The target was ThiS, a small bacterial sulfur-carrier protein of thiamine biosynthesis. The site on it comprised a β-strand, the loop that follows and one face of a neighbouring helix. The binder was a 126-residue nanobody, numbered here sequentially rather than by an antibody scheme. All structures and all changes in binding were predicted by computation, and none was checked by experiment.

Target sequence: MLNISVNNQEFSVAEDCNLVQLILAAGFADQRIALAVNGEFVPKAQYSTTQLSQRDRVDIVKPIGGG

Starting nanobody: QVQLVESGGGLVQAGGSLRLSCAASGNLDGRFSMGWYRQTPGSQRELVATIGDKQFNDAGNTNYVDSVKGRFTISGDNAKNTVYLQMSSLKPEDTAVYYCNLKEFFPAFGIDITYWGQGTQVTVSS

Predicted starting complex, target first:
């Protein structure tokens, strides 16, 4: 299990967890988002292939909602 | 998504009682459990008591650390999404910040989410 943060919330995830699953569990399903890992934006095309590491910081924001 | 608000801490004489409350709000889509941890400065958070799943009904799903068995009781109110810690026969060693904890489980994804409250101070004077 990896211990990471998503929007400063503590997550424990399987080592093979991908960002698509993370987005769903974090409650951002069906939403347009921007996502960064350790301060670097991740394009949507890379969500399923991006591997997480221990203590990664994931930030998810809604670029439309904040206006 | 989930916010935890603790209440009920304070100063109490040894041998006294306090009741802590923790209200959970927000979207809970997974299975979850709730509990209480405590922490003194310079130490790791210590488990105090847990109550499992959405069934906040009684002792069937409760666990306690040995040092509080027979003195503390965890319970829940499903209608209010609230968990309580009844603390009796308090000792100076129980002095700590008490944190409400919620663990939300998504087993199909292999993901667990941990939520913490901001903590409430309990001080037991001798």
């Amino acid at each position: 299990m990896l211990n990471i943060s998503v929007n400063n919330q503590e997550f424990s995830v399987a080592e093979d967890c991908n960002l698509v699953q993370l987005i769903l569990a974090a409650g951002f399903a069906d939403q347009r988002i921007a996502l960064a890992v350790n301060g670097e934006f991740v394009p949507k095309a890379q969500y399923s292939t991006t591997q997480l590491s221990q203590r990664d910081r994931v930030d998810i924001v809604k670029p439309i909602g904040g206006g | 998504q989930v916010q935890l608000v603790e209440s009920g801490g304070g100063l109490v004489q040894a041998g006294g009682s306090l009741r802590l409350s923790c209200a959970a709000s927000g979207n809970l889509d997974g299975r979850f459990s709730m509990g209480w941890y405590r922490q003194t400065p310079g130490s790791q958070r210590e488990l105090v008591a847990t109550i499992g799943d959405k069934q906040f009904n009684d002792a069937g799903n409760t666990n306690y650390v040995d040092s509080v068995k027979g003195r503390f009781t965890i319970s829940g109110d499903n209608a209010k999404n609230t968990v309580y810690l009844q603390m009796s026969s308090l000792k100076p060693e129980d002095t700590a910040v008490y944190y409400c904890n919620l663990k939300e489980f998504f087993p199909a994804f292999g993901i667990d989410i941990t939520y913490w409250g901001q903590g409430t101070q309990v001080t037991v004077s001798s």

In the starting model, the nanobody bound mainly through CDR3. The backbones of its Gly110, Asp112 and Thr114 formed hydrogen bonds with those of target Ala14, Ser12 and Glu10, respectively, in the manner of paired β-strands. Binder Phe106, Phe109, Ile111 and Ile113 lay against the target's helix (Gln21 to Ala26) and strand (Gln9 to Val13). Binder Tyr115 touched target Gln9, and Trp116 of the framework hydrogen-bonded to target Glu10. Each trial introduced mutations into the best design so far, called the template, and was judged against it. All mutations were in the binder.

Trial 1 introduced L28I in CDR1, where Leu28 made no persistent contact with the target. The L28I form was predicted to grip the target about as tightly as the template, which was retained. Ile28 also stayed clear of the interface, so exchanging these similar side chains probably mattered little.

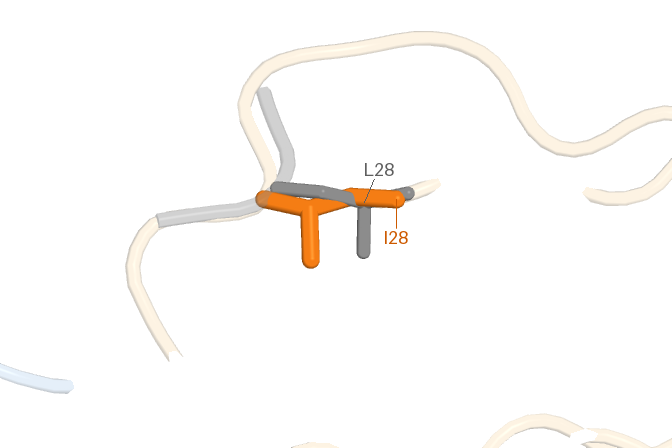
The L28I mutation, with no target residue near enough to draw; in all close-ups the old side chain is gray, the new one orange and target residues blue. Dashes in these pictures mark polar contacts in a single prediction; only those that persist from model to model count as bonds in the text.

Trial 2 combined F109N and Y115H in CDR3. Phe109 had rested on Gln21 and Leu24 of the target helix, and Tyr115 on target Gln9. The binder with both mutations underperformed the template in the prediction and was set aside. No reliable bound arrangement emerged. A small polar asparagine would cover Leu24 poorly, although the histidine may also have contributed.

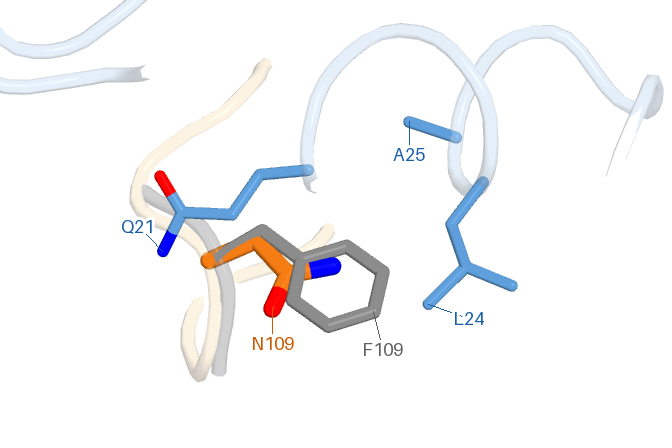
F109N beside target Gln21, Leu24 and Ala25.

Trial 3 paired I111R with Y115L. Ile111 had sat between strand and helix, among target Phe11, Val13, Cys17, Gln21, Leu22 and Ala25, while Tyr115 had touched Gln9. After these mutations, the binder was expected to bind more loosely. The variant could not be placed on the target with confidence. Burying a long, charged arginine in a mostly nonpolar pocket is costly and was the likeliest cause, but Y115L was not tested separately.

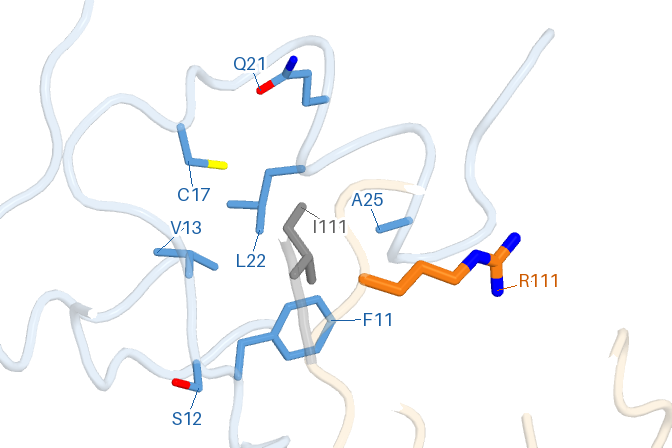
I111R, overlaid on the template's pose, among target Phe11, Val13, Cys17, Gln21, Leu22 and Ala25.

Trial 4 tested F109L with I113E. Phe109 had contacted target Gln21 and Leu24, and Ile113 had contacted target Phe11 and Ala25. Together, the mutations lowered predicted affinity, and the model gave no dependable pose. Leucine preserved the nonpolar character of its position, whereas glutamate would bring a charge against an aromatic ring and a methyl group. Suspicion therefore fell mainly on I113E.

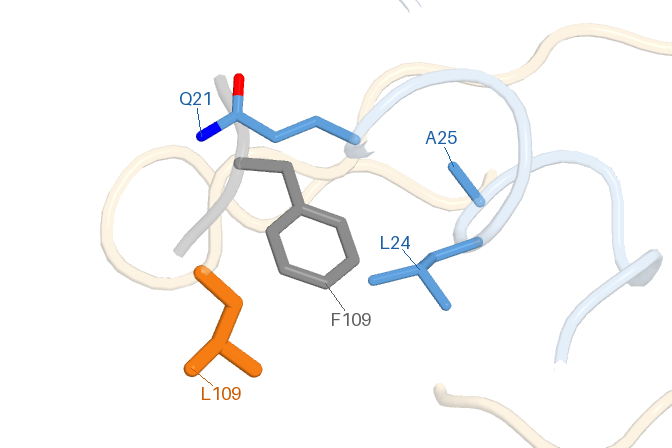
F109L, overlaid on the template's pose, near target Gln21, Leu24 and Ala25.

Trial 5 combined F106L and Y115A, replacing the CDR3 rings that lay on target Ala25 and Gln9, respectively. Against the template, this variant lost on predicted affinity. Its position on the target was uncertain. Both mutations removed surface from the flanks of the interface, and either could have been responsible. Every variant so far that altered Tyr115 had fared worse, but each had carried a second mutation.

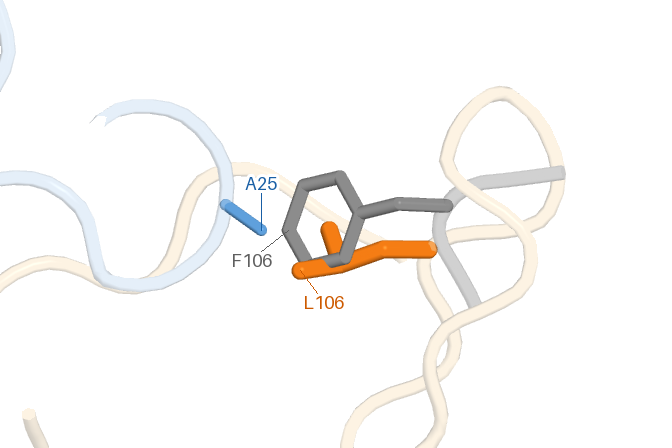
F106L next to target Ala25.

Trial 6 introduced F106Y alone, adding a hydroxyl to the ring that touched target Ala25. The F106Y form was predicted to grip the target less tightly, and no trustworthy complex was obtained. Even this small addition was thus unfavorable. The hydroxyl may have been crowded, or shielded from water without a hydrogen-bond partner.

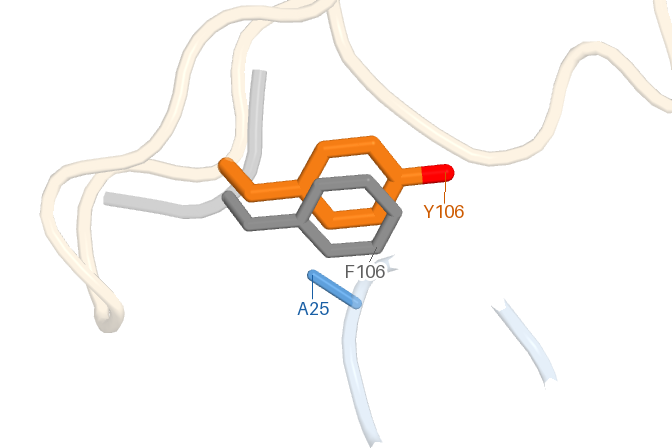
F106Y next to target Ala25.

Trial 7 made the mutation G110W in CDR3, where Gly110 had formed a main-chain hydrogen bond with target Ala14. The binder with G110W roughly matched the template in computed affinity and was not adopted. Trp110 kept that bond and added no contact. The position evidently did not require glycine and had room for a large side chain, but bulk alone brought no benefit.

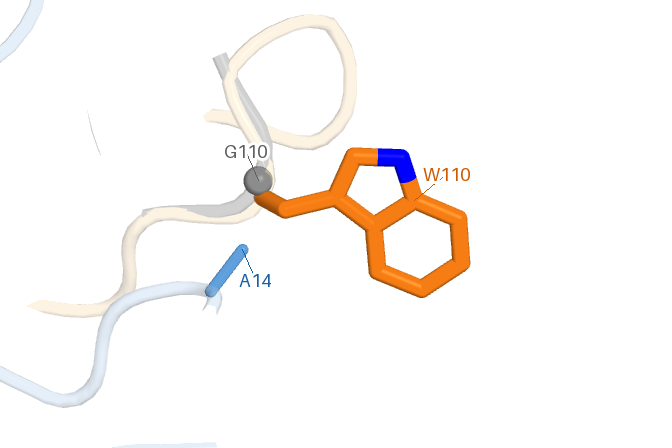
G110W beside target Ala14.

Trial 8 paired F109H with I111L. Phe109 had covered target Gln21 and Leu24, and Ile111 had filled the pocket between strand and helix. After these mutations, the binder was expected to bind more loosely, and its pose could not be established. Histidine is more polar than phenylalanine, while leucine branches farther from the backbone than isoleucine and is less inclined to form a strand. Either difference might have disturbed the fit.

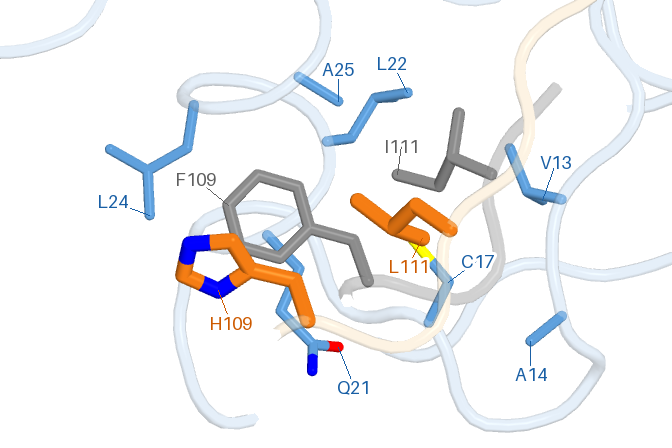
F109H and I111L with target Val13, Cys17, Gln21, Leu22, Leu24 and Ala25.

Trial 9 introduced G110R, again at the glycine whose backbone bonded to target Ala14. This mutation raised predicted affinity greatly, and the variant became the template. Arg110 preserved the backbone bond, lay against Ala14 and formed a salt bridge with target Asp16. Since tryptophan had offered size without gain, the advantage probably came from a flexible, positively charged side chain long enough to reach the acidic residue in the target loop.

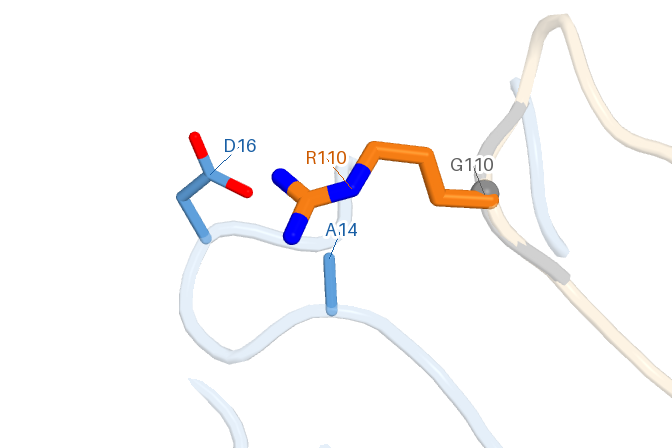
G110R with target Ala14 and Asp16.

Trial 10 tested I111V, shortening by one carbon the residue in the pocket between the target's strand and helix. Against the new template, the I111V variant lost heavily on predicted affinity. Val111 still touched target Phe11, Val13 and Ala25 but no longer reached Cys17, Gln21 or Leu22. Binder Phe109 gained a contact with Ala25, which did not compensate. Valine shares isoleucine's branching and nonpolar character, so the loss most plausibly reflected an underfilled pocket.

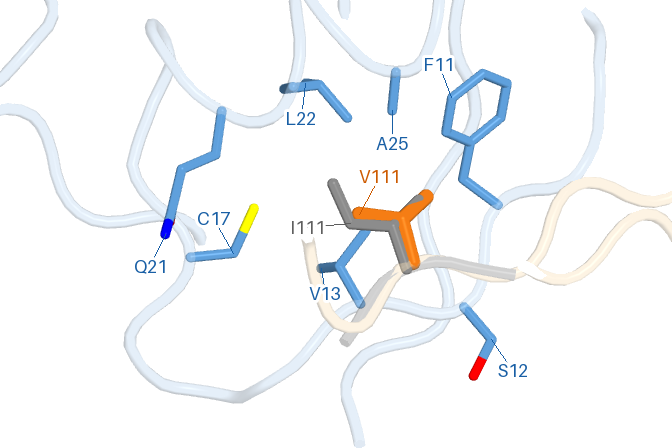
I111V among target Phe11, Val13, Cys17, Gln21, Leu22 and Ala25.

Trial 11 combined F106Y and F109H, altering the rings that lay on Ala25 and on Gln21 and Leu24 of the target helix. This form was predicted to grip the target far less tightly, and no convincing pose was found despite the presence of Arg110. Both mutations brought polar groups to a largely nonpolar surface. F106Y had already been unfavorable alone, so the share due to F109H remained unknown.

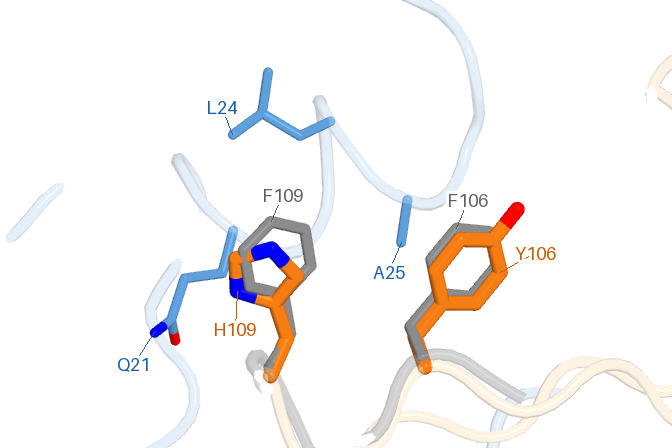
F106Y and F109H near target Gln21, Leu24 and Ala25.

Trial 12 paired F109L with D112I. Phe109 had rested on target Gln21 and Leu24, and Asp112 had paired through its backbone with target Ser12. The binder with both mutations outbound the template in the prediction and replaced it. Leu109 kept the helix contacts and added Ala25, while Ile112 kept the backbone bond. Leucine may have fitted the helix more closely. Isoleucine favors strand conformations, and it also removed a negative charge near a target surface bearing Glu10 and Asp16. The contributions could not be separated, but the tolerance of leucine here supported I113E as the problem in trial 4.

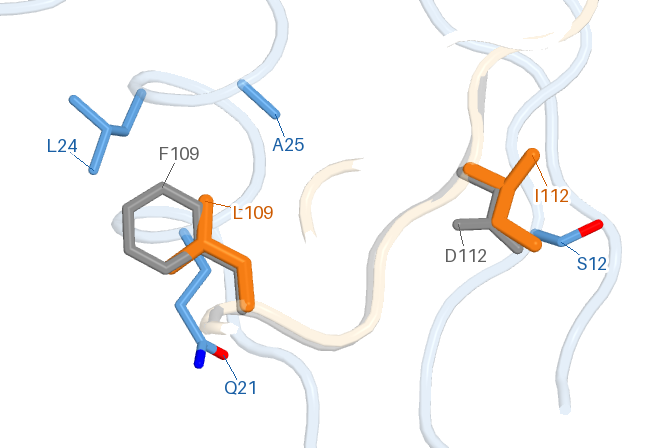
F109L and D112I with target Ser12, Gln21, Leu24 and Ala25.

Trial 13 tested I113D with T114I. In the current template, Ile113 lay against target Gln9 and Phe11, while Thr114 touched target Glu10 and made backbone hydrogen bonds to it and to Gln9. After these mutations, the binder was expected to bind much more loosely. The complex could not be modelled with confidence. As in trial 4, an acidic residue had been directed toward Phe11, and aspartate is also a poor strand former. An effect of T114I could not be excluded.

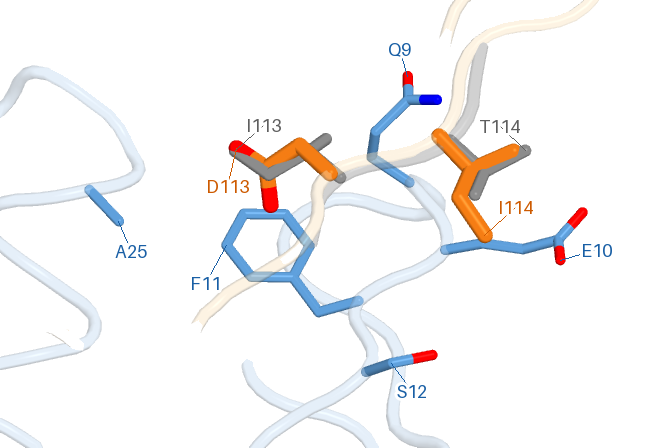
I113D and T114I, overlaid on the template's pose, with target Gln9, Glu10, Phe11, Ser12 and Ala25.

Trial 14 combined F106Y and R110Q. Phe106 had touched target Ala25, and Arg110 had engaged target Ala14 and Asp16. The pair lowered predicted affinity. Gln110 kept the contacts with Ala14 but, being uncharged, could not form the salt bridge. Tyr106 only grazed Ala25, and binder Ile111 lost contact with target Gln21. In light of trials 6 and 9, both mutations probably contributed.

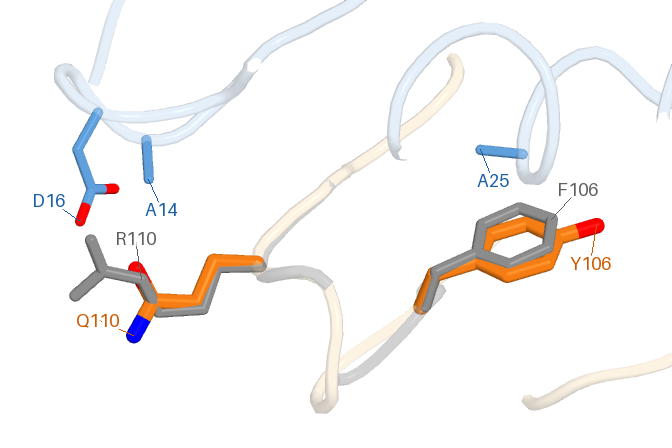
F106Y and R110Q with target Ala14, Asp16 and Ala25.

Trial 15 paired F106I, at the contact with target Ala25, with T114Y, at the residue bonded to target Gln9 and Glu10. Against the template, this variant roughly tied on predicted affinity and was not carried forward. Ile106 still met Ala25. Tyr114 retained the backbone bonds and extended across target Glu10, Phe11 and Ser12, but binder Ile111 lost contact with Cys17 and Gln21. Gains and losses may have cancelled. In this combination at least, position 106 did not need an aromatic ring.

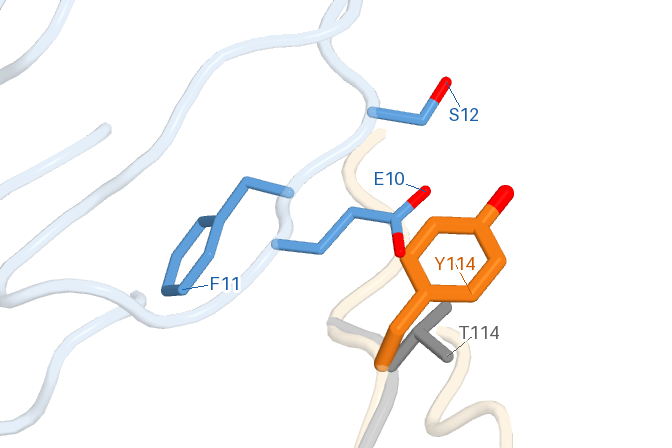
T114Y beside target Glu10, Phe11 and Ser12.

Trial 16 introduced I113L and T114N. Ile113 had contacted target Gln9 and Phe11, and Thr114 had bonded to Gln9 and Glu10. This form was predicted to grip the target far less tightly. Leu113 touched the same residues as before, and Asn114 kept its contacts with Glu10 but lost the backbone bond to Gln9. That modest change did not fully explain so large a loss. Replacing adjacent β-branched residues with ones less suited to a strand may have destabilized the paired segment.

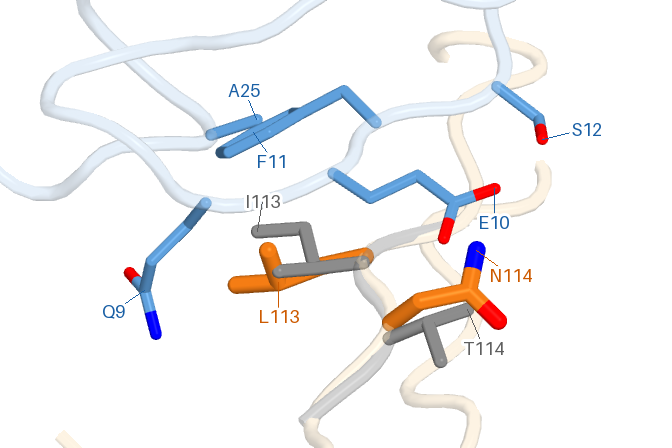
I113L and T114N with target Gln9, Glu10, Phe11, Ser12 and Ala25.

Trial 17 made the mutation G52D in CDR2, where Gly52 had no lasting contact with the target. The binder with G52D approximately matched the template in computed affinity, and the template was kept. Asp52 likewise stayed away from the target, which probably explained why the added charge had little effect.

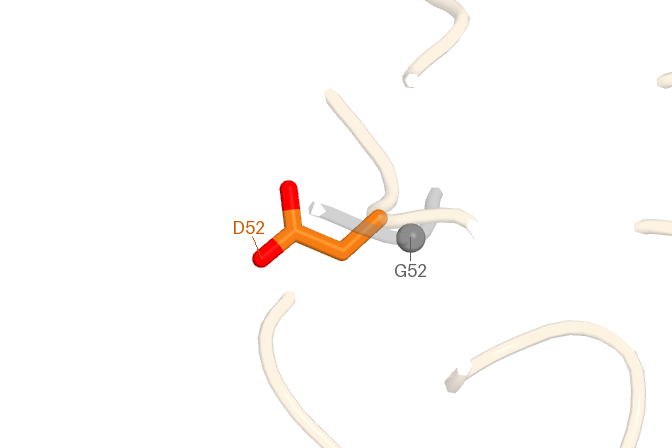
G52D, with no target residue near enough to draw.

Trial 18 combined Q55G in CDR2 with T114H. Gln55 had made no stable target contact, whereas Thr114 had bonded to target Gln9 and Glu10. After these mutations, the binder was expected to bind more tightly, and it became the template. Gly55 remained outside the interface. His114 preserved the backbone bonds, lay against target Glu10 and Phe11, and formed a new hydrogen bond with Ser12. Tyrosine had covered similar ground without that bond, so the compact, polar imidazole ring may have suited this surface better. An indirect effect of Q55G remained possible.

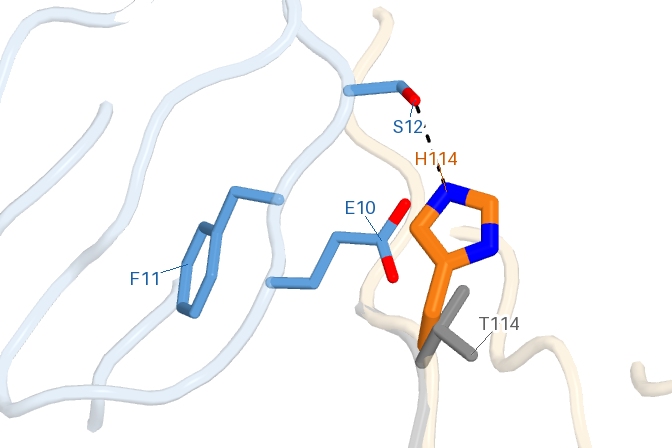
T114H beside target Glu10, Phe11 and Ser12.

Trial 19 paired F106Y with R110G, changing the residues that engaged target Ala25 and target Ala14 and Asp16, respectively. The pair lowered predicted affinity and was not retained. Gly110 kept only the backbone bond to Ala14, giving up the side-chain packing and the salt bridge. Tyr106 again made only marginal contact with Ala25, and binder Leu109 lost contact with target Gln21. The result agreed with the earlier single mutations at both positions.

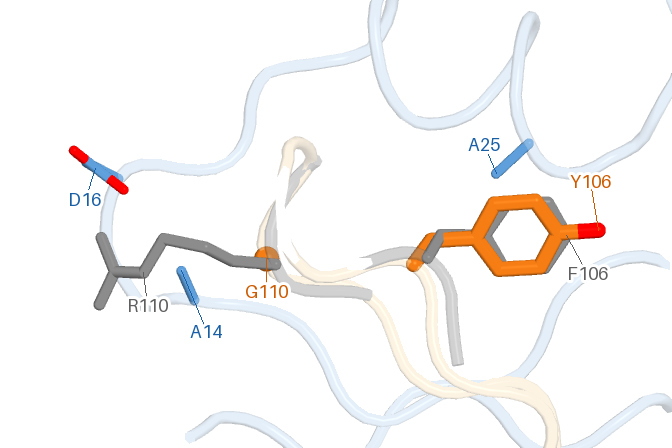
F106Y and R110G with target Ala14, Asp16 and Ala25.

The best design overall was that of trial 18, which carried Q55G, F109L, G110R, D112I and T114H. It was predicted to bind far more strongly than the starting nanobody, and its interface was modelled with confidence. In this complex, binder Ile112 also touched target Met1.

Final sequence: QVQLVESGGGLVQAGGSLRLSCAASGNLDGRFSMGWYRQTPGSQRELVATIGDKGFNDAGNTNYVDSVKGRFTISGDNAKNTVYLQMSSLKPEDTAVYYCNLKEFFPALRIIIHYWGQGTQVTVSS

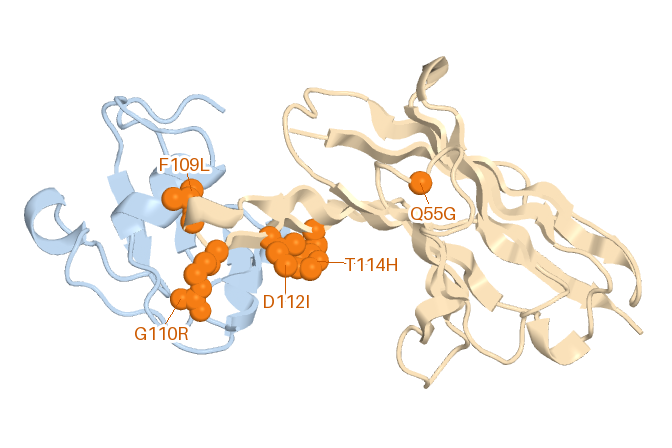
The final complex, with the target in pale blue, the binder in pale orange and side chains that differ from the start as orange spheres.

Overall, the predictions favored a CDR3 that paired its backbone with target Glu10, Ser12 and Ala14 and presented nonpolar side chains to the adjoining strand and helix. At the centre, they favored isoleucine at binder position 111, filling the pocket around target Phe11, Val13 and Leu22, and at 113, against Phe11. The helix face was best served by phenylalanine at 106, with isoleucine tolerated in one pairing, and by leucine or phenylalanine at 109. The clearest single gain came from arginine at 110, within reach of target Asp16. Isoleucine at 112 and histidine at 114, the latter bonding to target Ser12, were also favored, although each arrived with another mutation. Tyr115 and Trp116 stayed in contact with target Gln9 and Glu10.

The predictions argued against shortening Ile111, adding a hydroxyl at 106 or giving up Arg110. On the weaker evidence of paired mutations, they also disfavored polar residues at 109, arginine or leucine at 111, acidic residues at 113, leucine at 113 together with asparagine at 114, and replacement of Tyr115. The single mutations tried in CDR1 and CDR2, away from the interface, left predicted binding about the same.